The target is a DUF1795 domain-containing protein from Aureispira.

Target sequence: MKTFFCIFLFNFILISTTVQAQAKRNLYTYQAAQVEFWYPNEWQVEEAERVTVLQNIDQSLSITFSIMEAEKIEEALIELESIMQTQLTNPTITTEPEIIELNGMMGVVAELNGTLDGNLVQLGVFIIDSPQNVLLVLGMGHKKALQQYNKALDKIIKSIKPI

Starting minibinder: SKEEEERKKKILKQLKESAEKNRQVFIRVGPNIFNVAPAKDKRTDSKERYALVVAFNAKSGKIKLERFPLSDLQKTANFIQEEVESA

Predicted complex (target, then binder):
């Protein structure tokens, strides 16, 4: 039997200082939802009026920020289902949709997979009741890329906050 | 072929609807998903809109980002056709 909770306490001071300095320099303001988020320095950002796309350096993953038509999260889940049926064959939710709270905003997180012409595809989905509009954050890539960049994805999502 | 022409007409219809409603559209063809979003380029003075295209190839795992003028949807549709044919 190993005791793991003691290791947790020893690493807080130095890591916190470094992370704060890095995070302040790569903030993006997504006006359509009235939120801001952090993104990795080396990632590409492509702007449109209602859509912002992040792409990692090796082009294996994209994260799309867009505005849903739905005005409420409940309606947004119906809209998401419609979108997914046009995207994937036999889409299956691999993670039960989970209600979350993100920096004072209610949201839903889900993970889906299905196939495209016999190829396995995985999607990470966040729907957030942001200050303006309902925000859809869609992560797309091969399963290996989603797993490889899981920490970066988590950091981006957790950084989304009202401006 | 007639199947390719019919597919392109269907794609053009979806692209036109996207541009008119100022909404993104998702187009699936074979192993590819294309997310097409109407946009204005904030980095220039131009008021011309473009289609920002995120192309995902599930076979290769590669993602491409491209921009084409919304004034000529044939260019966006041609890109989609070319990606499908090379997949």
């Amino acid at each position: 039997m190993k005791t793991f909770f003691c290791i947790f306490l020893f690493n807080f001071i130095l890591i916190s200082t470094t992370v704060q300095a890095q995070a302040k320099r790569n903030l993006y303001t997504y006006q359509a939802a009235q939120v801001e988020f952090w993104y990795p320095n080396e990632w590409q950002v492509e702007e449109a009026e209602r859509v912002t796309v992040l792409q990692n350096i090796d082009q294996s993953l994209s994260i799309t920020f867009s505005i849903m038509e739905a005005e409420k999260i409940e309606e947004a889940l119906i809209e998401l289902e419609s979108i997914m049926q046009t995207q994937l064959t036999n889409p299956t939710i691999t993670t039960e949709p989970e209600i979350i709270e993100l920096n004072g905003m209610m949201g839903v997180v889900a993970e889906l997979n299905g196939t495209l012409d016999g190829n396995l595809v995985q999607l990470g989905v966040f729907i957030i009741d942001s200050p303006q509009n309902v925000l859809l954050v869609l992560g797309m890539g091969h399963k290996k890329a989603l797993q490889q960049y899981n920490k970066a994805l988590d950091k981006i999502i957790k950084s989304i906050k009202p401006i | 072929s007639k199947e390719e022409e019919e597919r392109k007409k269907k794609i053009l219809k979806q692209l036109k609807e996207s541009a008119e409603k100022n909404r993104q559209v998702f187009i699936r063809v074979g192993p590819n998903i294309f997310n097409v979003a109407p946009a204005k380029d904030k980095r220039t003075d131009s008021k011309e809109r473009y289609a920002l295209v995120v192309a995902f190839n599930a076979k290769s795992g590669k993602i491409k980002l491209e921009r084409f003028p919304l004034s000529d949807l044939q260019k966006t549709a041609n890109f989609i056709q070319e990606e499908v044919e090379s997949a």

All structures and outcomes here are computed predictions, not laboratory measurements.

Trial 1 is F56->Y, at a binder strand residue that rests against the target's V121, M140 and G141. The variant scores below the starting design, which remains the current lead. No reliable binding pose emerges, so it is only an inference that this largely nonpolar patch has no place for an added hydroxyl.

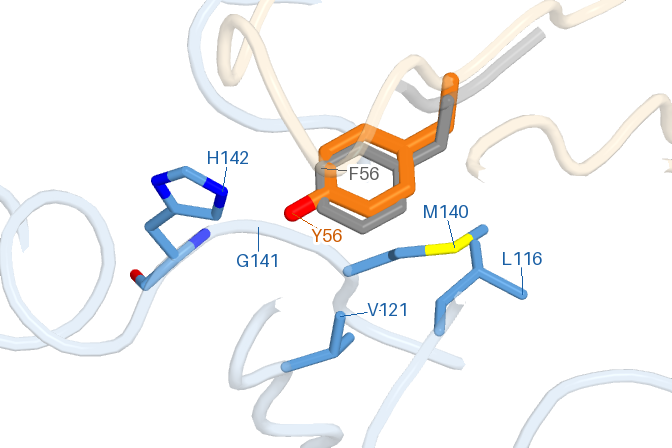
F56->Y beside target L116, V121, M140, G141 and H142, with the old side chain gray, the new one orange and target residues blue. The close-ups each come from a single predicted structure, whose polar contacts are dashed; some don't hold up in repeat predictions, and the text doesn't count them.

Trial 2, G61->L, replaces a strand glycine that just grazes target Q59 and S60. The edit is predicted to be damaging. The binder cannot be placed with confidence; leucine may be too bulky here, or the backbone may need glycine's flexibility.

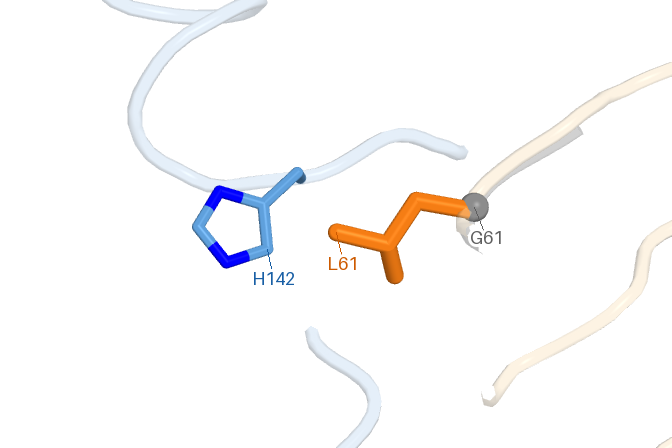
G61->L, shown with target H142.

In trial 3, R28->F changes a strand arginine that hydrogen-bonds to target T89 and lies against L116. It scores far above the start and becomes the current lead. F28 meets target M84, Q87, L88 and L116, while binder F26 loses touch with Q87. An uncharged ring probably suits this mostly hydrophobic surface better than arginine does, even at the cost of a hydrogen bond.

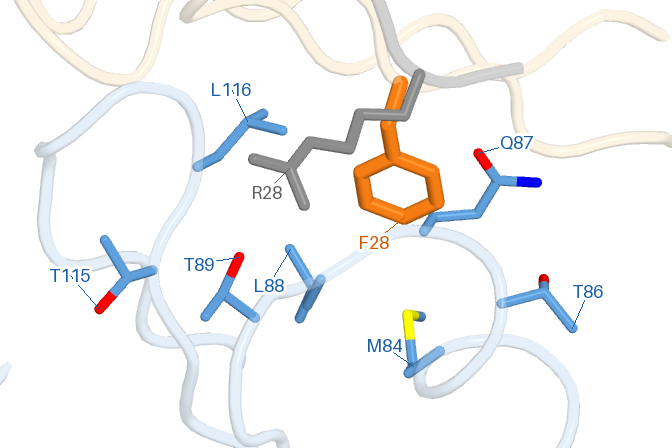
R28->F among target M84, Q87, L88, T89 and L116.

Trial 4, L65->G, removes a strand side chain that leans on target Q55. The edit is predicted to be tolerated, with no real gain, and is not kept. Glycine hardly reaches Q55, but binder I63 picks up packing against target Q55 and Q59, which may offset the loss.

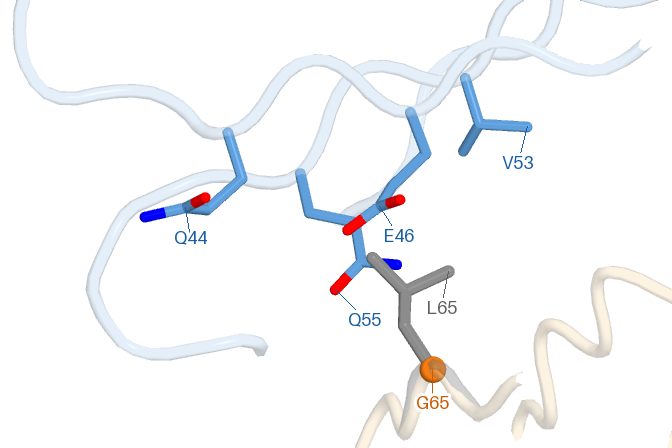
L65->G near target Q44, E46, V53 and Q55.

Trial 5 makes I33->L, at a strand position touching target L116. The result scores far below the current lead. The binder shifts on the target, and L33 only skims target Q87. Since both side chains are hydrophobic and equal in size, shape is the likely cause: isoleucine branches next to the backbone, which favors a strand and may direct it toward L116.

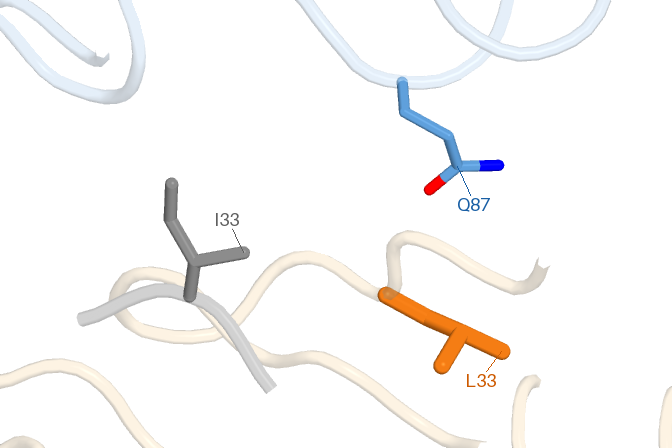
I33->L near target Q87, with the old binder superimposed on the new pose.

Trial 6 is V29->A, at a strand residue with no lasting contact with the target. It is predicted to be advantageous and joins F28 in the current lead. Alanine makes no consistent contact either, so the contacts leave this gain unexplained.

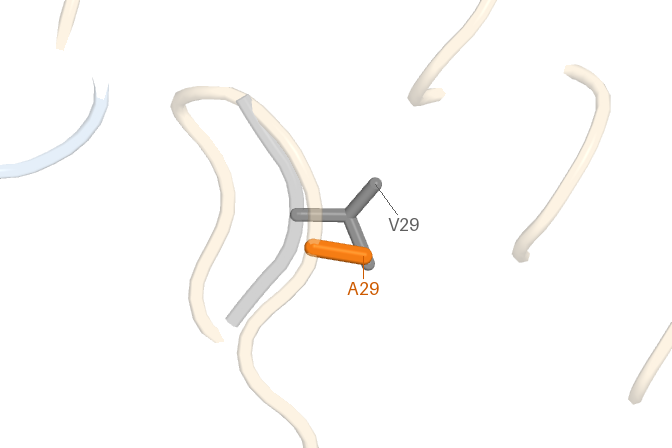
V29->A, with no target residue near enough to draw.

In trial 7, A39->W replaces a strand alanine that sits against target A48. The edit is predicted to be severely damaging. Tryptophan keeps that contact and hydrogen-bonds to the backbone of target E47, but binder L52 comes away from target E46. The large ring seems to disturb neighboring packing by more than a new hydrogen bond can repay.

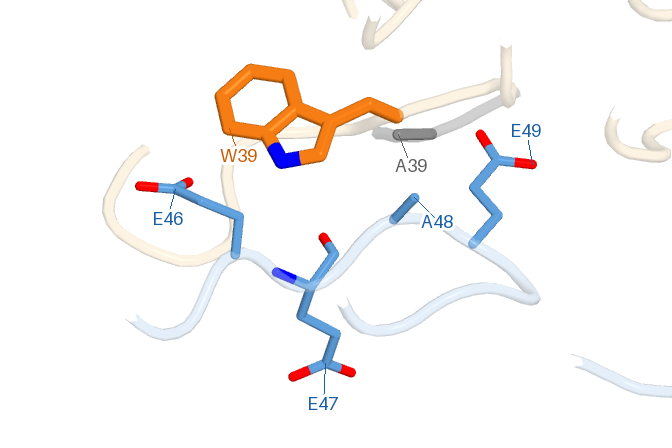
A39->W alongside target E46, E47, A48 and E49.

Trial 8, F26->D, changes a strand residue nestled against target M84 and L138. This variant scores far below the current lead. Aspartate holds no stable contact, binder F28 loses target M84, and binder I63 loses its backbone hydrogen bonds to target Q55 and Q59, although binder R23 now reaches target R50. Trading a ring for a short, charged group on a hydrophobic patch probably loosens the interface well beyond the edited site.

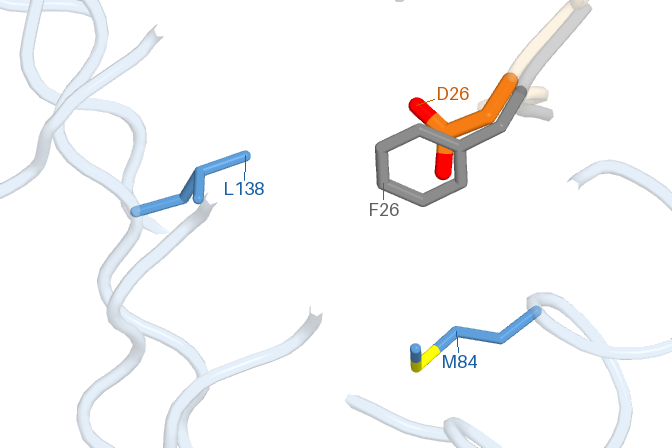
F26->D facing target M84 and L138.

Trial 9 is L65->F, where the leucine lies against target E46 and Q55. It scores below the current lead. Phenylalanine retains both contacts and adds target V53, so a wider reach is not enough in itself. The rigid ring may fit awkwardly between the polar side chains.

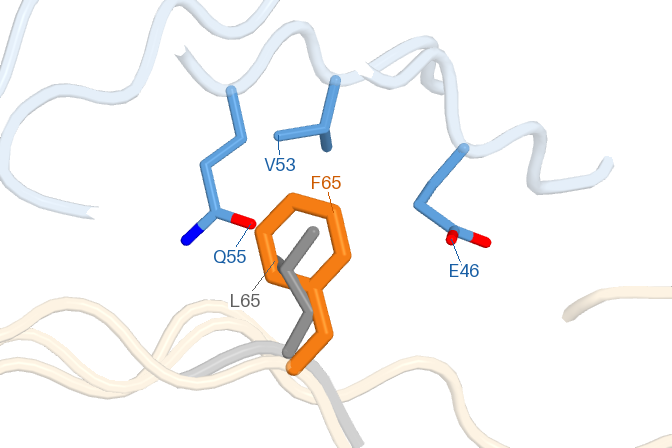
L65->F with target E46, V53 and Q55.

Trial 10, L65->I, alters the same leucine, still beside target E46 and Q55. The variant scores above the current lead and takes its place. Isoleucine touches the same residues, so the gain may come from its preference for strands. Backbone preference and fit, more than contact area, could also explain why glycine is tolerated here and phenylalanine is not.

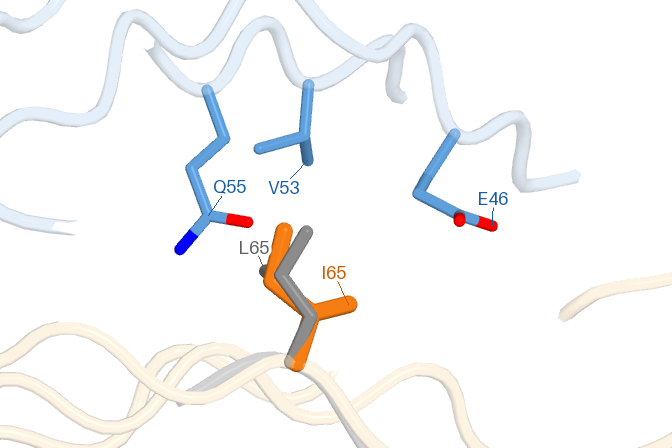
L65->I with target E46, V53 and Q55.

In trial 11, Q24->Y replaces a loop glutamine that touches target V51 and hydrogen-bonds to S66. The edit is predicted to be highly damaging. Tyrosine rests on S66 without the hydrogen bond, and binder N22 and P38 lose their hydrogen bonds to target E49. Some new packing appears elsewhere, including binder F26 against target L80, but glutamine's slimmer polar side chain apparently fits this spot much better.

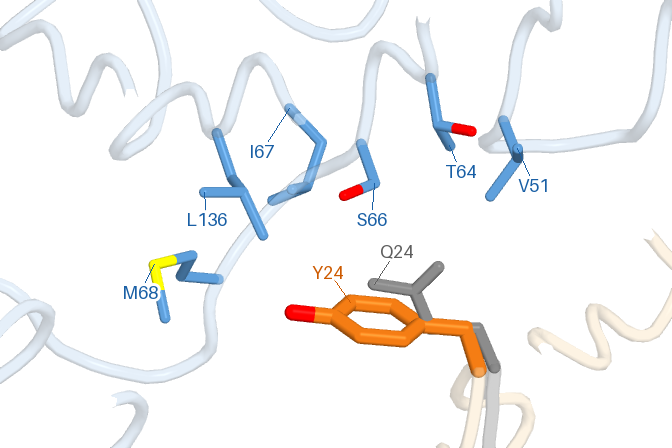
Q24->Y near target V51, T64, S66, M68 and L136.

Trial 12, A37->L, enlarges a strand alanine in contact with target V51. It is predicted to be advantageous and is carried forward. Leucine spans target V51 and T64, and the pose moves: binder F26 gains target M84, binder I33 gains target M140, and binder K40 forms a backbone hydrogen bond with target E49. Binder N22 and Q24 give up contacts with target E49 and V51, respectively, while binder R23 moves clear of the like-charged target R50. The longer side chain plausibly fills spare room and seats the binder better.

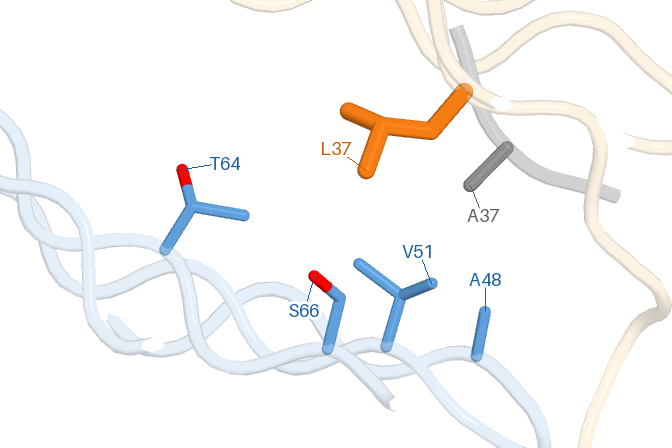
A37->L among target A48, V51, T64 and S66.

Trial 13 is L37->M, at the leucine now covering target V51 and T64. The two versions score about level, and leucine stays. Methionine touches the same pair, though binder K40 no longer packs against target E49. Either medium-sized hydrophobic side chain appears able to fill the space.

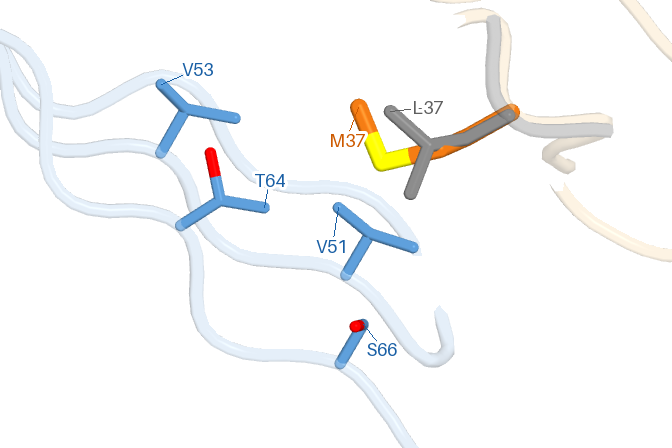
L37->M among target V51, V53, T64 and S66.

Trial 14, I63->V, shortens a strand residue that contacts target Q55, Q59, L61 and S62 and makes backbone hydrogen bonds to Q55 and Q59. The edit is predicted to be tolerated, leaving the current lead unchanged. Valine keeps the hydrogen bonds but packs only against L61, and binder R23 loses its salt bridge to target E69. The backbone pairing may matter more here than side-chain reach.

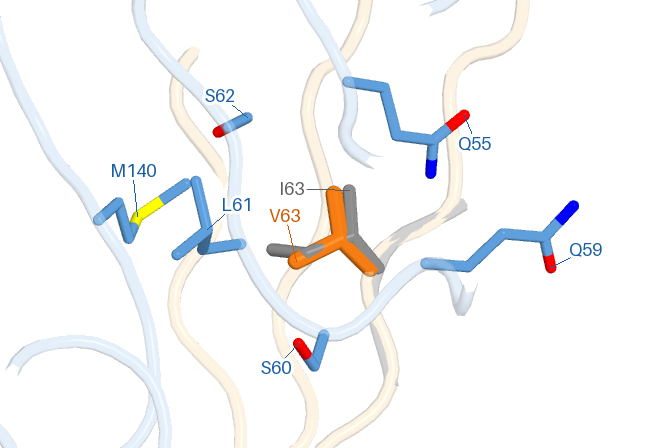
I63->V beside target Q55, Q59, L61, S62 and M140.

Trial 15, F28->H, swaps the ring that in the current lead lies against target L88. It scores about the same, so phenylalanine is retained. Histidine rests on target L116 instead. Binder A58 trades packing on target N119 for backbone hydrogen bonds to N119 and H142, binder K62 gains target Q59, and binder V54 loses target M140. A largely uncharged ring seems sufficient at position 28, even a fairly polar one.

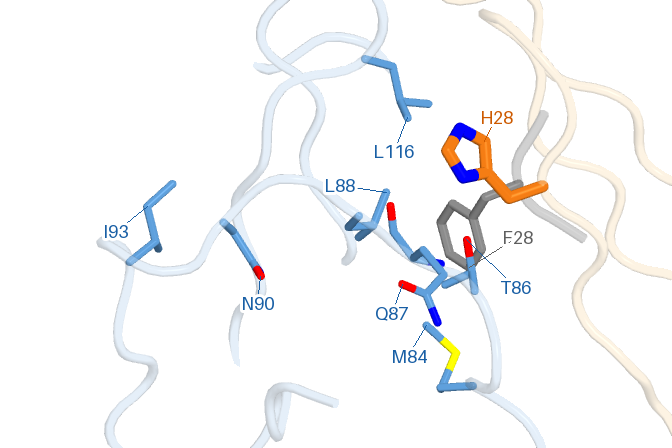
F28->H near target M84, Q87, L88 and L116.

The best design overall is the one from trial 12. It carries R28->F/V29->A/A37->L/L65->I, scores far above the start and has a confidently predicted interface.

Final sequence: SKEEEERKKKILKQLKESAEKNRQVFIFAGPNIFNVLPAKDKRTDSKERYALVVAFNAKSGKIKIERFPLSDLQKTANFIQEEVESA

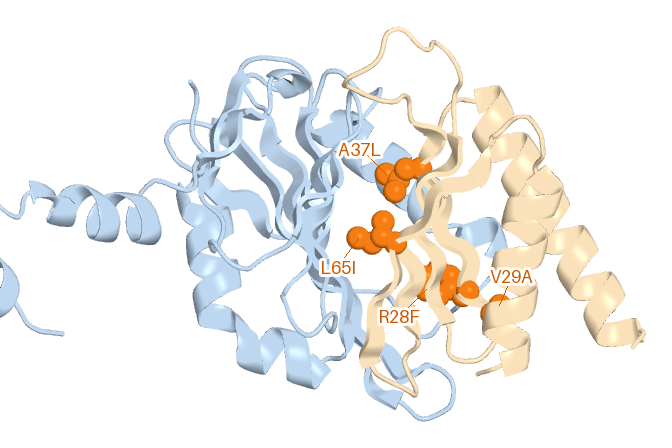
The whole final complex, with the target pale blue, the binder pale orange and the side chains that differ from the start as orange spheres.

Against this target, the predictions favor a binder whose strands present well-fitted nonpolar side chains. Rings carry much of the interface: binder F26 on target I83, M84 and L138, binder F56 on target V121, M140, G141 and H142, and phenylalanine or histidine at position 28, near target L88 and L116. Isoleucine is preferred at 33, facing target L116, V121 and M140, and at 65, facing target E46, V53 and Q55. Position 37 does best with leucine or methionine over target V51 and T64. Alanine is favored over valine at 29, without an evident interface reason.

Polar contacts complete the modelled site. Binder Q24 hydrogen-bonds to target S66, and either isoleucine or valine at 63 supports backbone hydrogen bonds to target Q55 and Q59. Binder R23, K42 and R67 form salt bridges with target E69, E47 and E46, respectively, though no trial edits them.

The predictions argue against charged residues on the hydrophobic patches, as with aspartate at 26 or arginine at 28. They also disfavor tyrosine at 24 or 56, leucine at 33 or 61, tryptophan at 39 and phenylalanine at 65. Added bulk is expected to help only where there seems to be room for it, as at position 37.